An arginine on a surface loop, flanked by helical leucines and a nonpolar loop segment, marks this site on a putative Jannaschia surface protein with fasciclin (FAS1) repeats. The binder is a nanobody. All structures and changes in binding here are computed, not measured.

Target: MTLKALGAELCLATPTSAASLAELVRADARLSLLAAALDAAGLTGTIAQEGRFTVYAPTDDAFAALRPGLFEALLAAENRAQLTELLRYHLDDRVLTTRDLPNRVIRVQTLLDKSRICLERRGDGMVVIDANGGMAQVTEADIRADNGVLHVIDRVLVPGGIPVCEDLAD

Starting nanobody: EVQLQESGGGLVQAGGSLRLSCAASGSIPSIDDMGWYRQAPGKQREVVAVIPFRDFPIYVDSVKGRFTISRDNAKNTVYLQMNSLKPEDTAVYYCNVARDMYSDNEEWGKGTLVTVSS

Predicted complex (target, then binder):
């Protein structure tokens, strides 16, 4: 099967055969901890629905870099509400691609109520800045799903207050 | 730099209660993660209860329903209310603070001993 033949088959395939964000996360070996966390929080169905979503997806290495014992405690059933809050901070109910970014830092809402992240173009890449000033590099951007877009990030976004979105050009 | 002062430890009979306090002072950077860890004799330090973000506490299973963590942001103080204490809760309890869930900049208290007698 040639690359051109694969391209022709994709062009002839119906749009309904495209993978959802939930399927993309589950299929990506780098995102196994995120997939497990979404299942434990009951959020996998949210990103499986028809709609328009953005997922900022921390890698397994990003989760492994958290303080020891903390992520394991979050996975426990008694801490599901906290895990859900953390994971909602990584979701947006609209499609935000790198092409949508203006030539300035913007503050955007997440699915976590009363929360914000900052998005900044950095050269031909993008960073996500959380409420504590933590900067997550987008290592692979604009992965398309039938219900939105996936951005792979190298740091877990930690909720907090509303970030200031400081000018990082200095 | 942050200085942590713990208080409230002591000797208590099984079934009793204690309230631990930890006040943060000094040069206080942004601190959003506060919590309590413990170390029993001959064991590794383990998480007990933390508020890792947004005043949303998490607990390990062994203290579920018996311990309550809270914080007073105006006083930069975290509390641990320990009810229905058991002899297996005997440990040195340590306060820990950090900027967030990633913590190269964490600070530890000196610890306060809790002894639960049968």
């Amino acid at each position: 099967m040639t690359l051109k033949a694969l391209g022709a088959e994709l062009c002839l395939a119906t749009p309904t055969s495209a993978a959802s964000l939930a399927e993309l996360v589950r299929a990506d070996a780098r995102l196994s901890l995120l997939a497990a966390a979404l299942d434990a929080a009951g959020l996998t169905g949210t990103i499986a629905q028809e709609g328009r979503f953005t997922v900022y997806a921390p890698t397994d290495d990003a989760f492994a870099a958290l303080r020891p014992g903390l992520f394991e405690a979050l996975l426990a059933a008694e801490n599901r509400a906290q895990l859900t809050e953390l994971l909602r901070y990584h979701l947006d109910d609209r499609v935000l691609t790198t092409r949508d970014l203006p030539n300035r830092v913007i503050r955007v809402q997440t699915l976590l109520d009363k929360s914000r992240i900052c998005l900044e173009r950095r050269g031909d890449g993008m960073v996500v800045i959380d409420a504590n000033g933590g900067m997550a590099q987008v290592t692979e951007a604009d992965i398309r799903a039938d219900n939105g877009v996936l951005h792979v990030i190298d740091r877990v976004l930690v909720p907090g207050g509303i970030p200031v979105c400081e000018d990082l050009a200095d | 730099e942050v200085q942590l002062q713990e208080s409230g430890g002591g000797l208590v009979q099984a079934g009793g209660s204690l309230r631990l306090s930890c006040a943060a002072s000094g040069s206080i950077p942004s601190i959003d993660d506060m919590g309590w860890y413990r170390q029993a004799p001959g064991k590794q330090r383990e998480v007990v209860a933390v508020i890792p973000f947004r005043d949303f506490p998490i607990y390990v299973d062994s203290v579920k329903g018996r311990f309550t963590i809270s914080r007073d942001n105006a006083k930069n103080t975290v509390y641990l209310q320990m009810n229905s204490l058991k002899p297996e809760d005997t440990a040195v309890y340590y306060c820990n603070v950090a900027r967030d869930m990633y913590s190269d900049n964490e600070e530890w208290g000196k610890g306060t001993l809790v002894t639960v007698s049968s």

Numbering runs sequentially along each chain, not by an antibody scheme. That arginine is the target's R67. Every swap is in the binder, made on the current lead, which at first is the starting nanobody.

## Variant 1

What is your verdict on F53T, P57Q, R99Y and Y102W together?

Prediction: Strongly unfavourable; no reliable complex emerges. In the lead, CDR2's F53 rests on target Q82, L86 and P159, while CDR3's Y102 hydrogen-bonds to the target backbone. Shrinking one ring and enlarging the other may spoil the fit, but no swap is isolated.

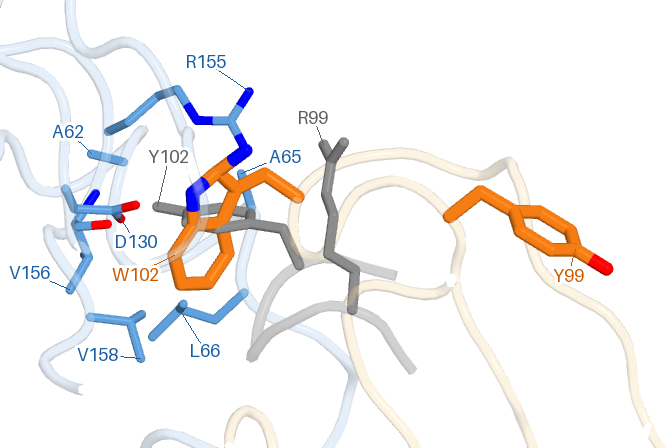
Y102W and R99Y near target L66, R155 and V156, with old side chains gray, new ones orange and target residues blue. In every panel, a dashed line is a polar contact in that particular model; a bond that most other predictions lack is treated as absent in the text.

## Variant 2

Does I58D give better affinity than the current lead?

Prediction: No, far poorer, with no dependable pose. CDR2's I58 lies against target A73, L74, N79 and Q82. Burying a charge on this partly nonpolar patch is probably costly.

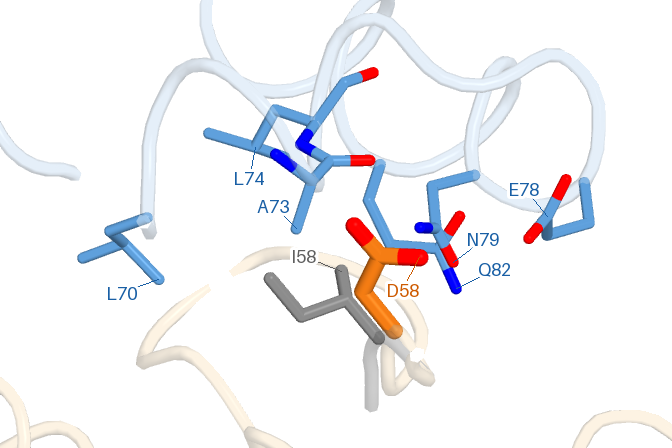
I58D, overlaid on the earlier pose, near target A73, L74 and Q82.

## Variant 3

How does F56K affect affinity?

Prediction: Affinity decreases. CDR2's F56 leans on target E85, but lysine settles against Q82 without pairing with the acid. Binder F53 also loses target L86 and P159, suggesting a loosened loop.

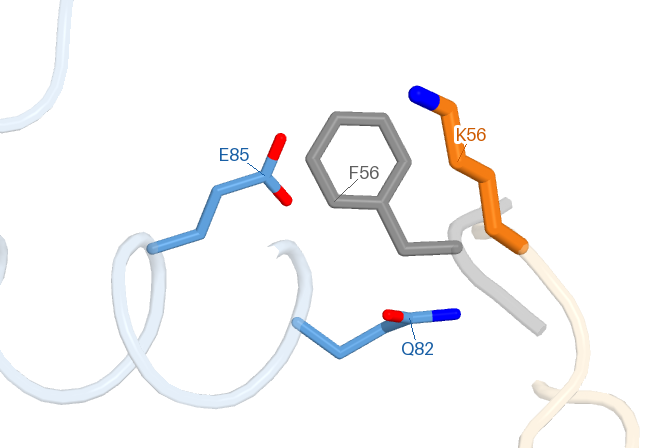
F56K beside target Q82 and E85.

## Variant 4

How would you judge D32S, I58L, D100H and S103V together?

Prediction: Unfavourable; binding goes down. S32 and V103 draw closer to target N132 and R67 respectively, but L58 keeps only A73. H100 trades aspartate's salt bridge with target R155 for hydrogen bonds to the N132 and G134 backbone. The blame cannot be apportioned.

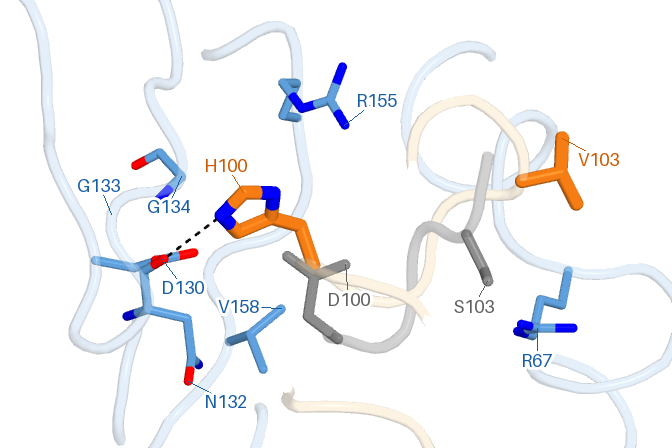
D100H and S103V near target R67, N132, G134 and R155.

## Variant 5

Do Y59A, A98V, Y102Q and E106Y together improve on the current lead?

Prediction: No, affinity is far poorer, and the binder cannot be placed reliably. The lead's A98 touches target R67, and its E106 forms a salt bridge there. Disturbing these, or removing either tyrosine, could be responsible.

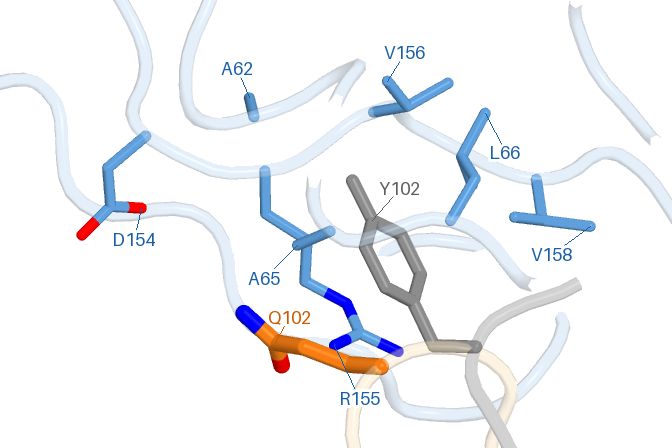
Y102Q, overlaid on the earlier pose, near target L66, R155 and V156.

## Variant 6

What does I58L alone do to affinity?

Prediction: No discernible effect. Leucine keeps target L74, N79 and Q82 while releasing A73. A similarly sized hydrocarbon apparently serves where aspartate does not. The lead stays.

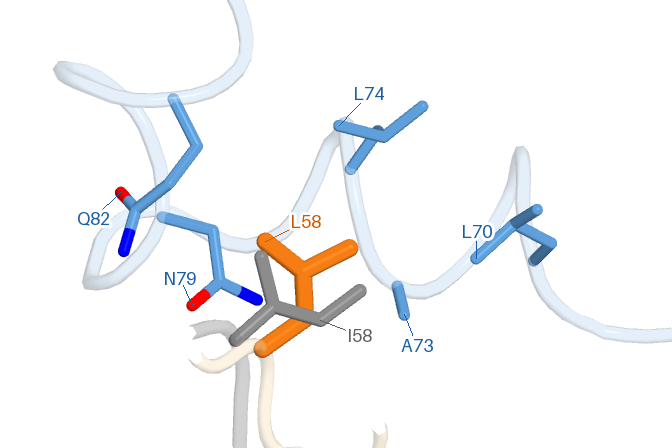
I58L among target A73, L74, N79 and Q82.

## Variant 7

What verdict would you give F56R?

Prediction: Favourable; binding goes up. Where phenylalanine only touches target E85, arginine forms a salt bridge with it and also contacts Q82. Since lysine fares worse, arginine's reach and broad charged tip probably matter beyond charge alone. This becomes the current lead.

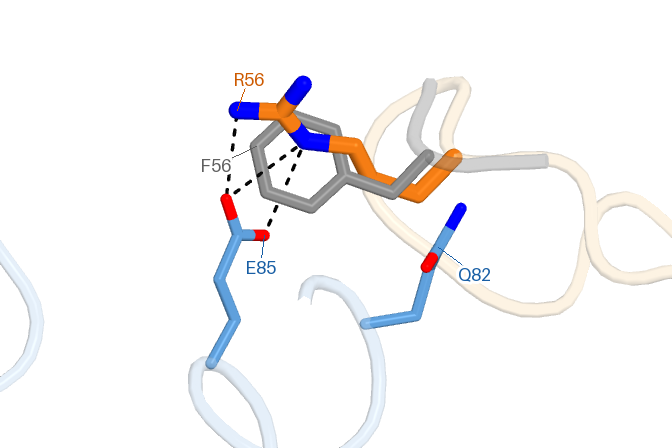
F56R beside target Q82 and E85.

## Variant 8

Do D32P, I58F, Y102L and S103T together raise affinity?

Prediction: No, it is far poorer, with no trustworthy pose. Phenylalanine might crowd target L74, leucine lacks Y102's hydrogen-bonding hydroxyl, and proline constrains CDR1. These possibilities remain unseparated.

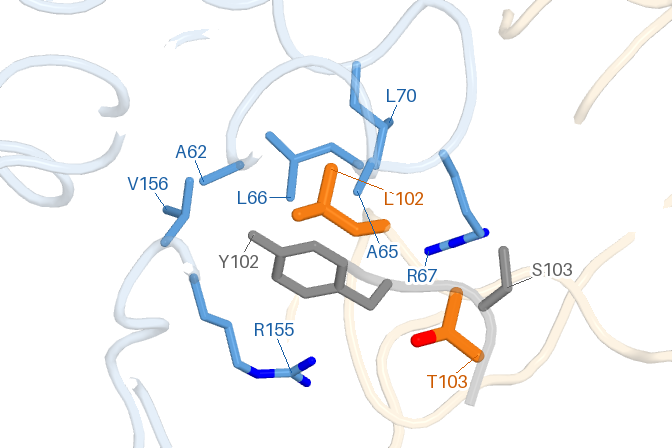
Y102L and S103T, overlaid on the earlier pose, near target L66, R67 and V156.

## Variant 9

What effect does Y102H have on affinity?

Prediction: Essentially none. The smaller ring gives up target A62 and A65, but keeps L66 and the hydrogen bond to V156's backbone, and adds one to R155. Gains and losses seem to balance, and the lead stays.

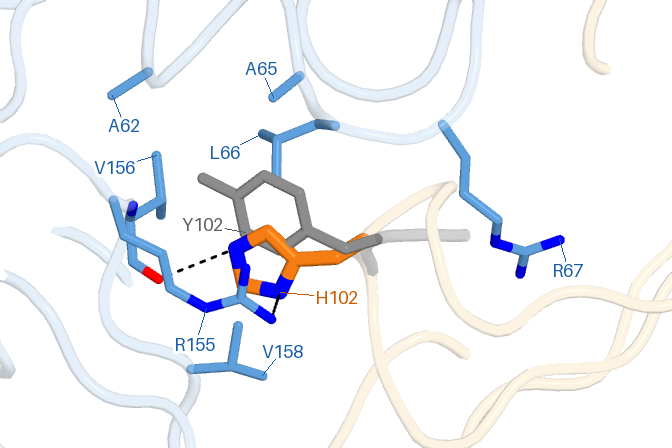
Y102H near target A62, L66, R155 and V156.

## Variant 10

How would you rate M101L for binding?

Prediction: Strongly unfavourable; no convincing complex forms. CDR3's M101 nestles among target L66, L70, L86 and V158, its backbone bonded to R67's. Branched leucine may fit less readily than flexible methionine, at least in this version of the binder.

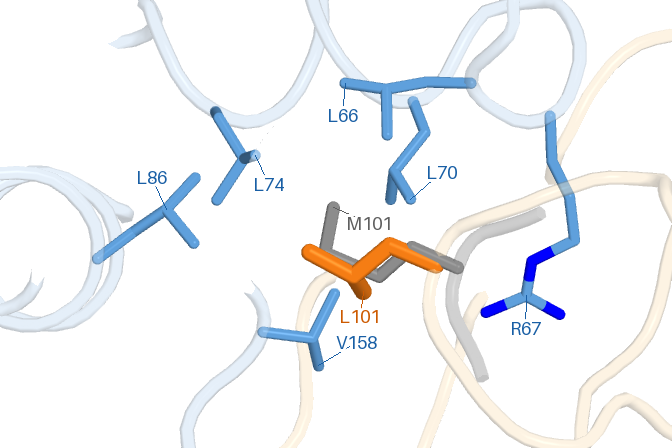
M101L among target L66, L70, L86 and V158.

## Variant 11

Do P57L, I58L, M101L and Y102H together beat the current lead?

Prediction: Yes, affinity is better. L101 keeps methionine's contacts except target L66, which H102 still touches while hydrogen-bonding to R67 and V156. L57 preserves proline's backbone bond to target Q82, and L58 meets A73 and L74.

Singly, I58L and Y102H are neutral and M101L is harmful, so context evidently matters. A smaller neighbour at 102 might accommodate leucine, or replacing proline might relax CDR2. All four swaps enter the lead.

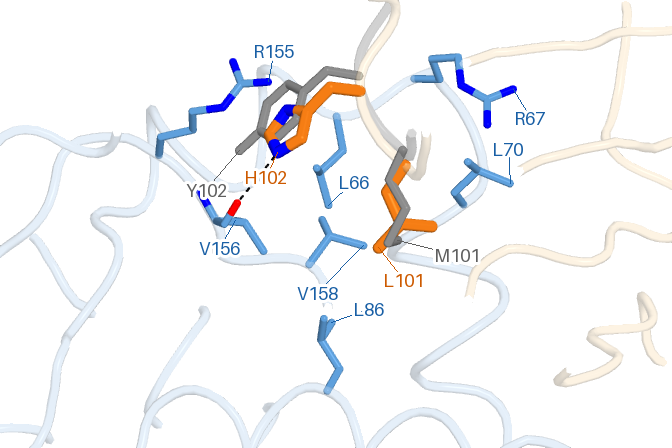
Y102H and M101L near target L66, R67, L70 and V156.

## Variant 12

How does affinity respond to D100Q?

Prediction: It decreases sharply. In this lead, D100 no longer pairs with target R155, but hydrogen-bonds to N132 and, through its backbone, to R67. Glutamine keeps N132 and V158, yet backbone bonds to R67 from binder positions 100 and 102 disappear. The short aspartate may help shape CDR3.

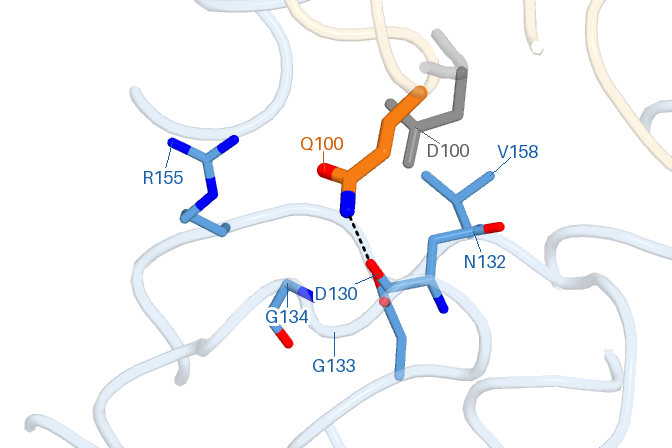
D100Q near target D130, N132 and V158.

## Variant 13

What is your verdict on D104W?

Prediction: Strongly unfavourable; binding drops. CDR3's D104 forms a salt bridge with target R155, whereas tryptophan lies against R67 and P68. Binder D100 takes over the bridge, but binder N96 loses its hydrogen bond to R67, so bulk may be disturbing that arginine's surroundings.

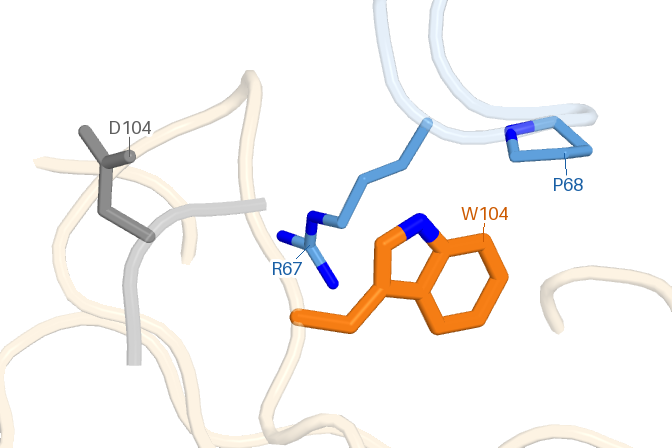
D104W beside target R67 and P68, with the old binder overlaid on the new pose.

## Variant 14

Does H102Q give better affinity than the current lead?

Prediction: No, poorer affinity. Glutamine retains only target R155, giving up histidine's contacts with L66, R67 and V156. A flat, polar ring seems to suit this spot better than a flexible amide.

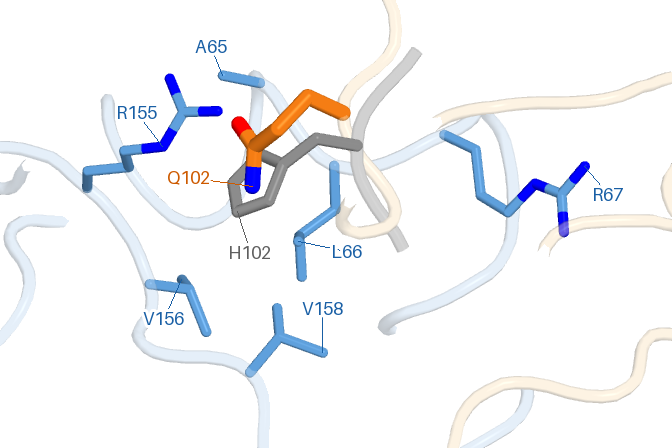
H102Q near target L66, R67, R155 and V156.

## Variant 15

What does S103Y do to affinity?

Prediction: Affinity decreases. CDR3's S103 touches target R67, and tyrosine keeps that contact while adding P68. The contacts offer no clear reason for the decline.

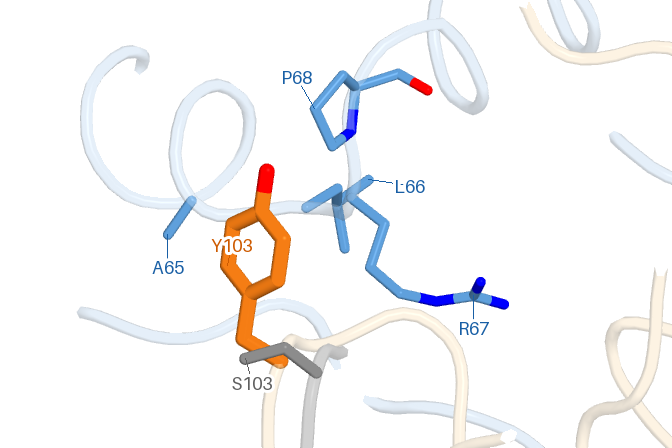
S103Y beside target R67 and P68.

## Variant 16

How would you judge P52I?

Prediction: Strongly favourable; binding rises substantially. CDR2's P52 only grazes target V158, whereas isoleucine sits against Q82. Binder L101 also reaches target L66, and binder D32 hydrogen-bonds to N132. Replacing the rigid proline may let the loops settle more snugly. This becomes the current lead.

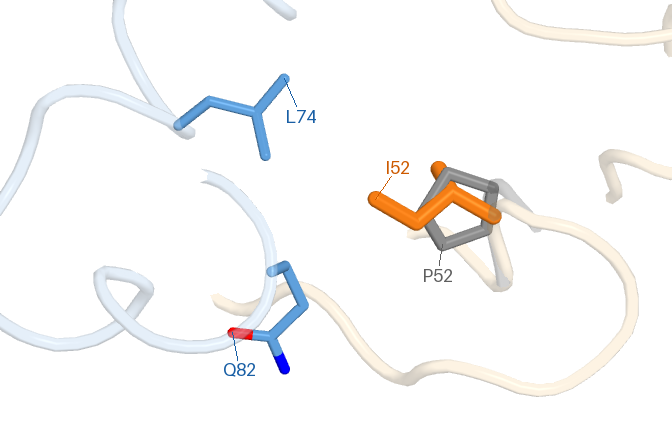
P52I near target L74 and Q82.

## Variant 17

Does N96G improve affinity over the current lead?

Prediction: No, it is far poorer. N96, at the base of CDR3, hydrogen-bonds to target R67, while glycine makes no lasting contact. Binder A98 also loses R67. The missing amide and a floppier backbone may both contribute.

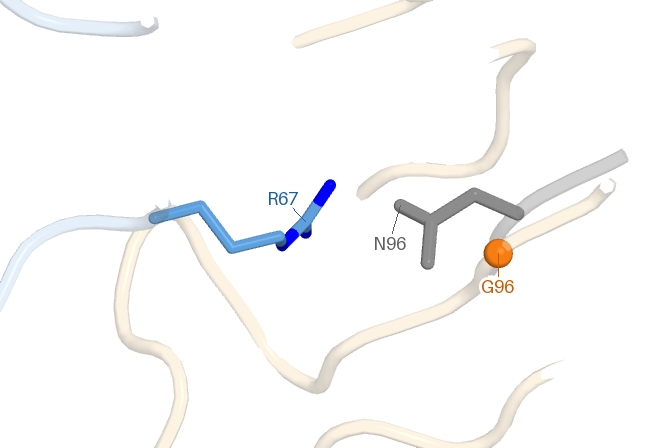
N96G near target R67.

## What this target wants

The best design is variant 16, carrying P52I, F56R, P57L, I58L, M101L and Y102H. Its modelled interface is confident, and its predicted binding far exceeds the starting nanobody's.

Final nanobody: EVQLQESGGGLVQAGGSLRLSCAASGSIPSIDDMGWYRQAPGKQREVVAVIIFRDRLLYVDSVKGRFTISRDNAKNTVYLQMNSLKPEDTAVYYCNVARDLHSDNEEWGKGTLVTVSS

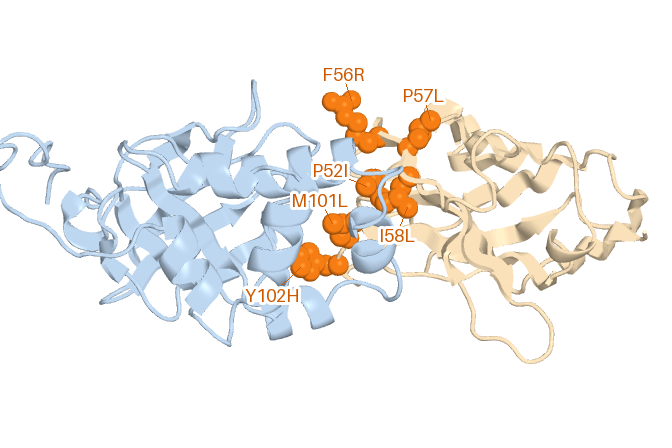
The final complex, with the target pale blue, the binder pale orange and changed side chains as orange spheres.

The predictions favour surrounding target R67 with polar partners: binder D33 for a salt bridge, N96 for a hydrogen bond, and the backbone of positions 100 to 102. They prefer aspartate at binder positions 100 and 104, facing target N132 and R155 respectively, and a polar ring, histidine or tyrosine, at 102.

Nonpolar side chains carry much of the remaining modelled interface. Binder F53 and position 101 cover target L86 and V158, with leucine at 101 favoured only alongside its companion swaps. Position 58 takes leucine or isoleucine against target L74. Isoleucine is preferred at 52, against target Q82, and arginine at 56, opposite E85.

The predictions argue against aspartate at binder position 58, lysine at 56, glycine at 96, glutamine at 100 or 102, and bulky aromatics at 103 or 104.